Nanobody mutations against BTNL8

The target is BTNL8 isoform 2 from Pongo abelii: MAFMLILVLSFYKLASGQWQVTGPGKFVQASVGEDAVFSCSLFPETSAEAMEVRFFRNQLHAVVHLYRDGEDWESKQMPQYRGRTELVKDSIAGGHVSLRLKNITPSDIGLYGCWFSSQIYDEEATWELRVAGQENPGGIGLEKKARPGRIERRPETCSGGDSGSRDSSPAALCF

Starting nanobody binder, numbered sequentially along the chain: EVQLVESGGGLVQAGGSLRLSCVASGITISRDFMAWYRQPPGNERDWVATISVRSTDYADSVKGRFTVSRDNAKNTLYLQMNSLEPEDTATYYCWDENYDIWGQGTLVTVSS

Co-folded model of the target and the binder:
């Protein structure tokens, strides 16, 4: 039953030009100074060569890496990511891409996503980047509270874009 | 020439509604990644809403009150603003990311 339902939904999606995005899971862990790799793929397998592929921080407008019109657009990246990203496109014809985010720092901790757009459809997946061996800056971890009388905010990873927070999208996580 | 021209701003009482228009000329915006931004007096420009082929996204402060939409036949981007609050007072700009162009803005003033 479940296998047959999956096959029917896959054929329906292929016929309608729809697909799902699979990200790297709930989280990706990296160490300071190392690179993080975010692997994203389409199901059913669909070529992403002619698509727009956007890796983002919190909200779609907050660009980590933009692939559009067969090219990578550094000028569209948020300044903190320029020169730090490489999109691996070897399998893009099968709907697979990986983004290498180089030289991880604690300020990179937070929510990320990949978004794919064709002429008629778009979809996304999201995950958390965690930095191994680090608590959030200032001794505030994801589970830690600072002093009760102060604003207990994790670093504003959810507002890392230049214009603020994101809401209600398919990435209703902290985008 | 390529340009975006916003209109529909003005003075409105709190609780009221306005619809902003952004008319594009010299380009076709039908599939572009576009956004509305606003600049409150004396402040930096803030993101308001984004529209793509079928996805929309909104800043928390406007979610449920503002709706971005696009009419491809008129080559026009809209921002429907309902339940306006004095904090929505700003100059509103449309932006086309694909061409990296901005309109000149339209002023919205919400009085209490």
């Amino acid at each position: 039953m479940a296998f047959m339902l999956i096959l029917v939904l896959s054929f329906y999606k292929l016929a309608s030009g729809q697909w799902q995005v699979t990200g790297p899971g709930k989280f990706v862990q990296a160490s300071v100074g190392e690179d993080a790799v975010f692997s994203c793929s389409l199901f059913p397998e669909t070529s992403a060569e002619a698509m727009e592929v956007r890796f983002f921080r919190n909200q779609l407008h907050a660009v980590v890496h933009l692939y559009r019109d067969g090219e990578d657009w550094e000028s569209k990246q948020m300044p903190q990511y320029r020169g730090r990203t490489e999109l691996v496109k070897d399998s893009i014809a099968g709907g697979h891409v990986s983004l290498r985010l180089k030289n991880i720092t604690p300020s990179d901790i937070g929510l990320y996503g990949c978004w794919f757009s064709s002429q008629i459809y778009d979809e996304e997946a999201t995950w958390e980047l965690r930095v191994a061996g680090q608590e959030n800056p200032g001794g505030i971890g994801l589970e830690k509270k600072a002093r009760p009388g102060r604003i207990e905010r994790r670093p504003e990873t959810c507002s890392g874009g230049d214009s603020g927070s994101r809401d209600s999208s398919p990435a209703a996580l902290c985008f | 020439e390529v340009q975006l021209v916003e209109s529909g701003g003005g003075l409105v009482q709190a609780g009221g509604s306005l619809r902003l228009s952004c008319v594009a000329s010299g380009i076709t915006i039908s599939r572009d990644f576009m956004a509305w931004y606003r600049q409150p007096p004396g402040n930096e420009r803030d993101w308001v809403a984004t529209i793509s082929v079928r996805s929309t996204d909104y800043a928390d402060s406007v979610k449920g009150r503002f709706t971005v939409s696009r009419d491809n036949a008129k080559n026009t981007l809209y921002l429907q603003m309902n339940s306006l609050e004095p904090e929505d007072t700003a100059t509103y700009y449309c932006w086309d990311e694909n061409y990296d162009i901005w309109g000149q803005g339209t002023l919205v003033t919400v009085s209490s």

All structures and binding effects described here are computed predictions, not measurements.

1. Q: Does the S52L mutant show enhanced predicted affinity over the running best, here the starting design? A: No, diminished, so it is dropped. In the binder's CDR2, S52 rests against target W115 and hydrogen-bonds to target D122. Leucine keeps the W115 contact and reaches target L60, but cannot form that hydrogen bond, and the binder shifts. The small hydroxyl probably matters more here than extra hydrophobic surface.

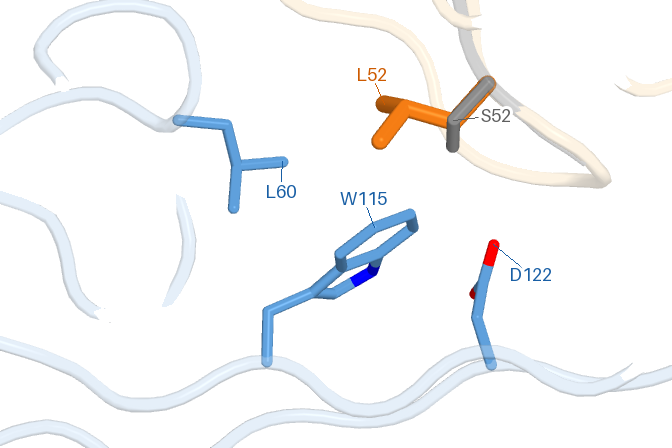
S52L near target L60, W115 and D122, with the old side chain gray, the new one orange and target residues blue. These views use one predicted model apiece and draw its polar contacts as dashes; only those that persist from model to model count as bonds in the text.

2. Q: Does V53I, in CDR2, push the binder's predicted affinity up or down? A: Down, and it is not kept. Valine touches target I120. Isoleucine retains that contact, adds target Q119 and makes a backbone hydrogen bond to target D122 as the binder repositions. These apparent gains leave the decline unexplained.

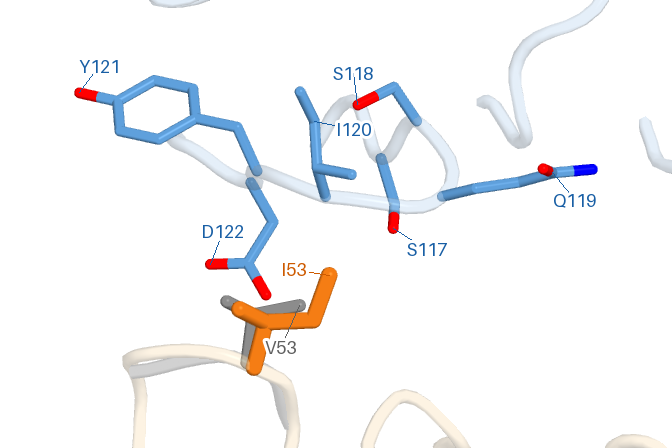
V53I beside target Q119, I120 and D122.

3. Q: How do S52Q and R54N together change modelled binding? A: They erode it and are discarded. Glutamine 52 stays against target W115 but loses the hydrogen bond to D122. Binder R54, also in CDR2, lies along target Y121, hydrogen-bonds with D122 and forms salt bridges to D122 and E123. The shorter, neutral asparagine only grazes I120 and D122. Either mutation could be responsible, since both loosen the hold on this acidic strand.

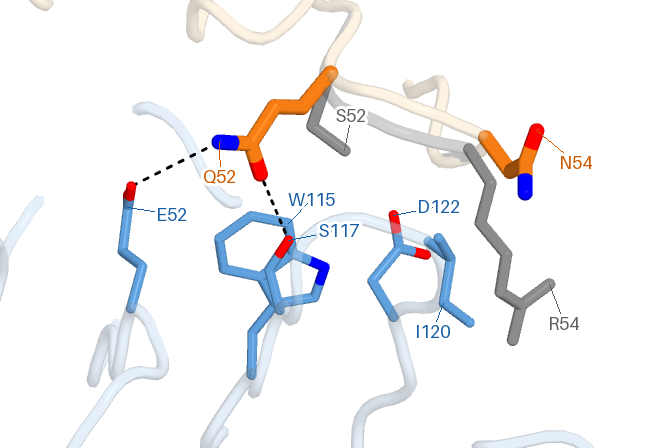
S52Q and R54N with target W115, I120 and D122.

4. Q: Should the D57L mutant bind worse than the running best? A: Yes, far worse by prediction, so D57 stays. This CDR2 aspartate only brushes target Q59 and L60, yet with leucine the binder cannot be placed reliably. Such light contacts do not explain the effect, though the position may prefer a polar side chain.

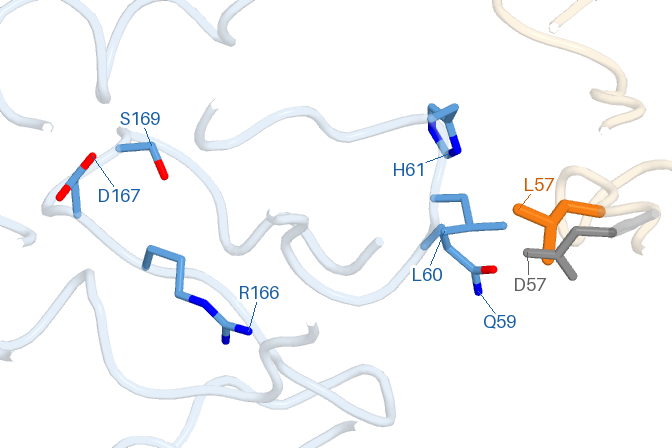
D57L near target Q59, L60 and H61.

5. Q: Is affinity expected to be enhanced by E97G? A: No, greatly diminished, and the mutant is set aside. Binder E97, in CDR3, forms salt bridges with target R54 and R68 and contacts target K76, including through a backbone hydrogen bond. Glycine yields no dependable complex. Although the acid sits near the like charge of target E52, it seems to anchor the loop to this basic patch.

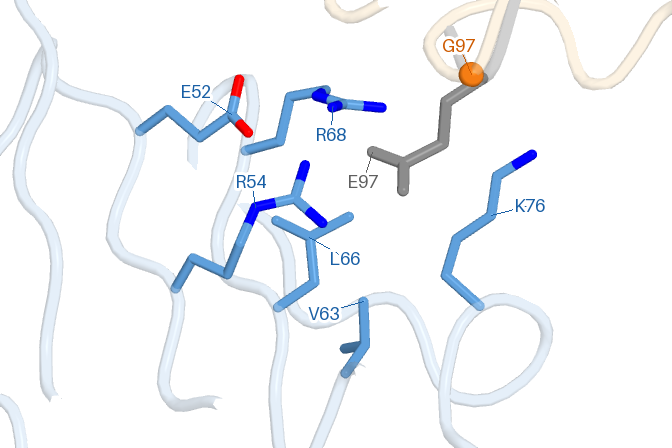
E97G overlaid on the earlier pose, with target E52, R54, R68 and K76.

6. Q: In which direction do F33I and S55G move the computed affinity? A: Sharply down, so neither is retained. Binder F33, in CDR1, nestles against target R54, L60, H61 and W115, while S55 in CDR2 hydrogen-bonds to target D122. The mutant has no trustworthy binding mode. Losing the broad aromatic ring is a plausible cause, but glycine could also loosen CDR2, and the effects cannot be separated.

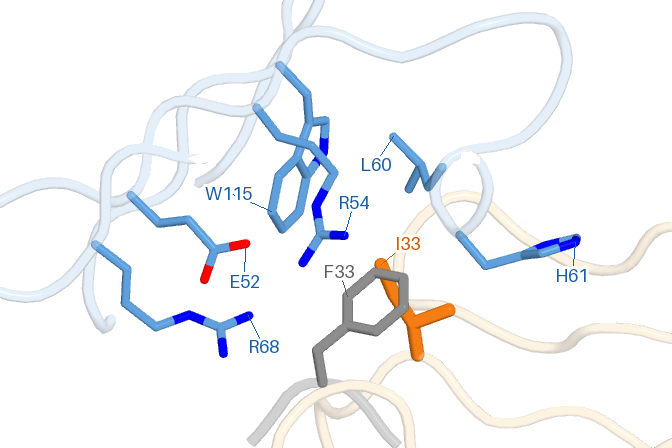
F33I among target R54, L60, H61 and W115.

7. Q: What do S52V and V53A do to predicted binding? A: They erode it, leaving the running best unchanged. Valine 52 touches target W115 without hydrogen-bonding to D122. Alanine 53 gives up target I120 and scarcely reaches D122, and binder R54 no longer sits snugly against D122. Both mutations may contribute, though the lost hydrogen bond echoes the other replacements of S52.

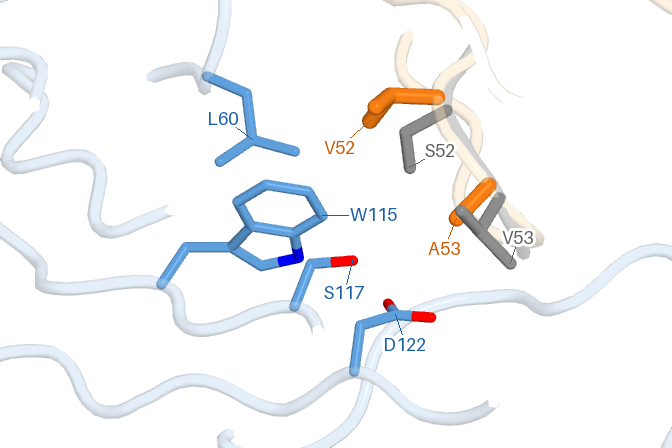
S52V and V53A near target W115 and D122.

8. Q: Would the mutant carrying R54Y and D100F be expected to bind worse than the running best? A: Yes, much worse, and it is dropped. Binder R54 pairs with target D122 and E123, and D100 in CDR3 pairs with target K76. With uncharged aromatics in their place, no convincing pose emerges. Removing salt bridges from both loops probably costs too much, but this mutant cannot apportion the loss.

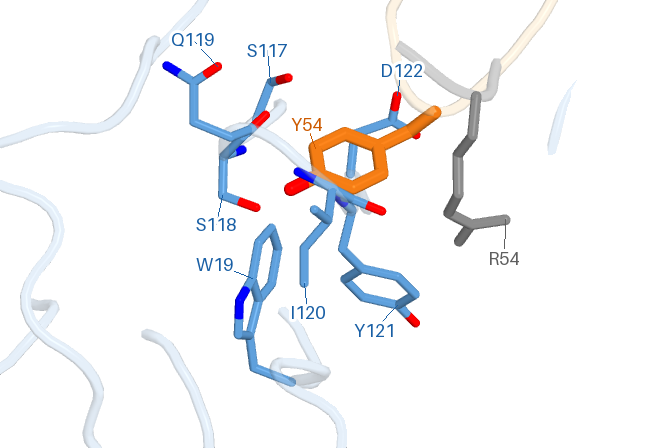
R54Y overlaid on the earlier pose, with target I120, Y121 and D122.

9. Q: Does the E97D mutant show enhanced modelled affinity? A: Yes, enhanced, and it becomes the running best. Aspartate preserves glutamate's salt bridges to target R54 and R68, adds one to K76, and makes backbone hydrogen bonds with R68 as well as K76. The shorter acid appears to fit the basic patch better, despite still lying near target E52. In the adjusted pose, binder R54 gains a salt bridge to target E152 but approaches the like-charged R150, and binder F33 leaves target H61.

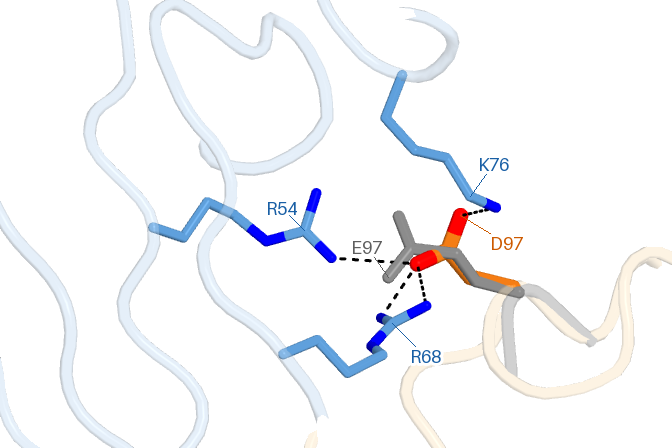
E97D with target R54, R68 and K76.

10. Q: Does N98K send predicted affinity up or down? A: Far down, so N98 remains. This CDR3 asparagine skims target E52 and R68, whereas lysine skims only R68. The binder moves, its F33 regaining target H61 and its R54 losing target E152. A positive charge may be unwelcome beside the basic patch that holds binder D97.

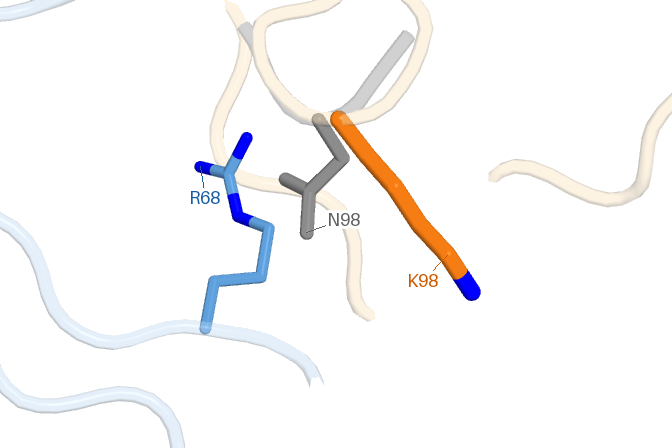
N98K beside target R68.

11. Q: How is binding expected to respond to S30H and R54K? A: It erodes, and both are left behind. Position 30, in CDR1, makes no lasting target contact with either side chain. Lysine 54 keeps contact with target Y121 and a backbone hydrogen bond to D122, but loses arginine's salt bridges to E123 and E152, and the binder adopts a different pose. Charge alone may not replace arginine's hydrogen-bonding head, although S30H could also contribute.

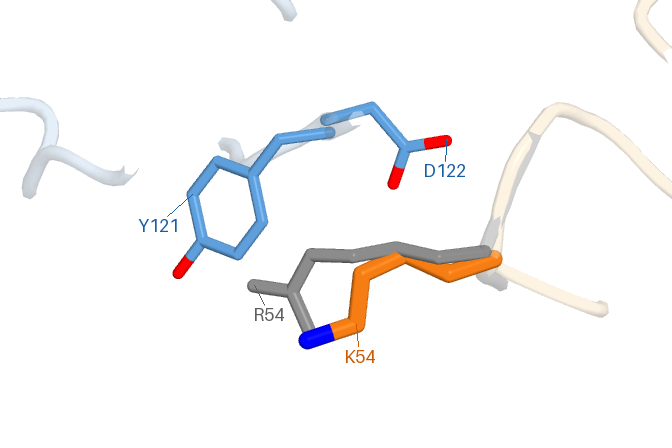
R54K with target Y121 and D122.

12. Q: Should D97P bind the target worse than the running best? A: Yes, the prediction is far worse, so D97 stays. Aspartate engages target R54, R68 and K76, while the proline mutant has no reliable placement. Proline removes the charge and the backbone NH and constrains the loop. Like glycine, it suggests that this position needs an acid.

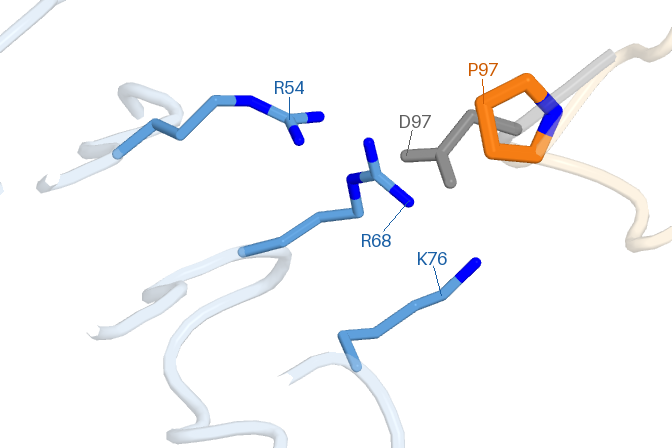
D97P overlaid on the earlier pose, with target R54, R68 and K76.

13. Q: Does R54Y on its own enhance computed affinity? A: No, it diminishes it and is not adopted. Tyrosine lies against target I120, Y121, D122, R150 and R153, but lacks arginine's hydrogen bonds and its salt bridges to E123 and E152. Binder V53 and T56 also lose backbone hydrogen bonds to the target, and binder D57 parts from target Q59. Broad surface contact seems a poor substitute for that polar network.

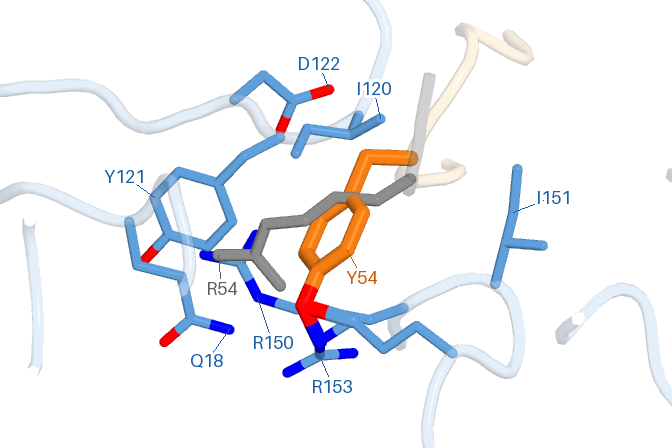
R54Y among target I120, Y121, D122, R150 and R153.

14. Q: Which way does S55I push predicted affinity? A: Up, making this the running best, with E97D retained. Serine hydrogen-bonds to target D122 and touches R150, whereas isoleucine settles against D122 and E123. Binder V53 gains contact with D122, while binder R54 lets go of target E152 and R153. Covering the strand with a larger side chain apparently outweighs the lost polar contacts.

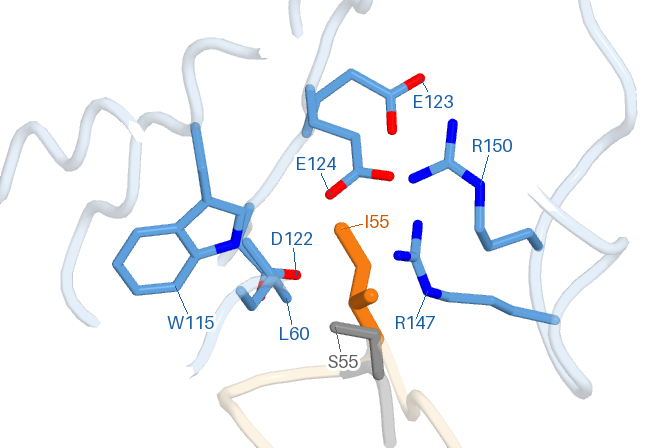
S55I near target D122, E123 and R150.

15. Q: What is the modelled effect of I55A with D57R? A: Binding erodes, so neither is kept. Alanine barely reaches target D122 and loses isoleucine's contact with E123. Arginine 57 trades target Q59 for L60 and forms a salt bridge to E124. Meanwhile binder V53 pulls away from target Y121 and D122, and binder R54 loses its hydrogen bond to Y121. Lost bulk at 55 may outweigh the new salt bridge, but neither mutation is tested alone.

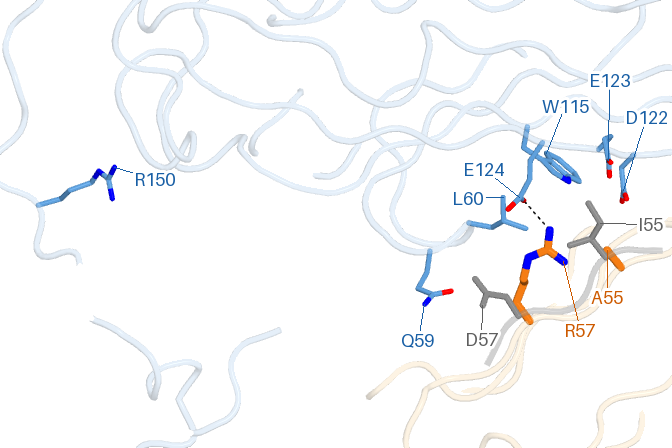
I55A and D57R with target Q59, L60, D122, E123 and E124.

16. Q: Should the mutant with V53I and D57Q bind worse than the running best? A: No, it is predicted to bind better, and both mutations are kept. Isoleucine 53 rests on target I120 and Y121, giving up valine's contacts with D122. Glutamine 57 keeps aspartate's contact with target Q59 and also reaches L60, hydrogen-bonding to its backbone. That longer, neutral amide is a plausible source of the gain. However, V53I was tried alone only in the starting design, where it lost ground, so its share here is unknown.

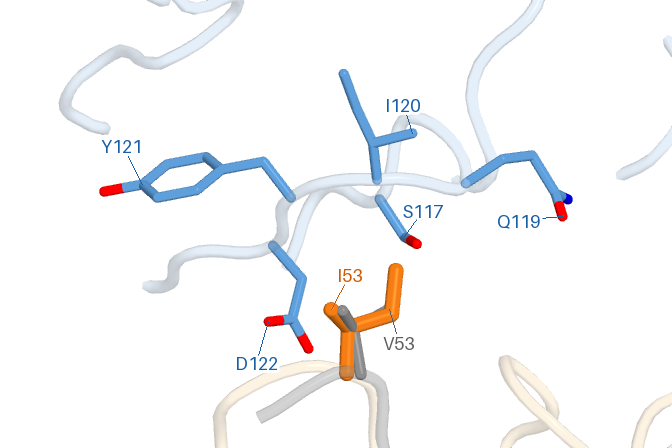
V53I beside target I120, Y121 and D122.

The best design overall carries V53I, I55 from S55I, D57Q and E97D. It has a confidently modelled interface and is predicted to bind far better than the start: EVQLVESGGGLVQAGGSLRLSCVASGITISRDFMAWYRQPPGNERDWVATISIRITQYADSVKGRFTVSRDNAKNTLYLQMNSLEPEDTATYYCWDDNYDIWGQGTLVTVSS

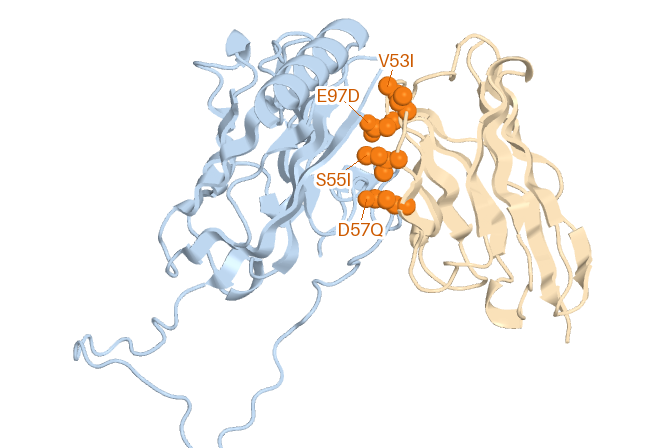
The final complex, with the target pale blue, the binder pale orange and side chains that differ from the start as orange spheres.

What does this target want from a binder? The predictions favor acids in CDR3 facing its basic patch: a short aspartate at 97 for target R54, R68 and K76, supported by binder D100 at K76. Along target I120 to E124, they favor a CDR2 with serine at 52 to hydrogen-bond to D122, arginine at 54 to engage D122 and E123, and a branched hydrophobic side chain at 55. Valine or isoleucine at 53 covers target I120, with the choice seemingly dependent on context, and polar glutamine at 57 appears to suit target Q59 and L60.

The final model also uses binder F33 against target R54, L60 and W115, binder R31 at target Q119, and binder W47 at target Q59 and H61. Binder Y37, W95 and W102 gather around target P170. Of these, only F33 was mutated, and never alone.

The predictions argue against removing the acid at 97, placing lysine at 98 or leucine at 57, and replacing S52 or R54 of the binder.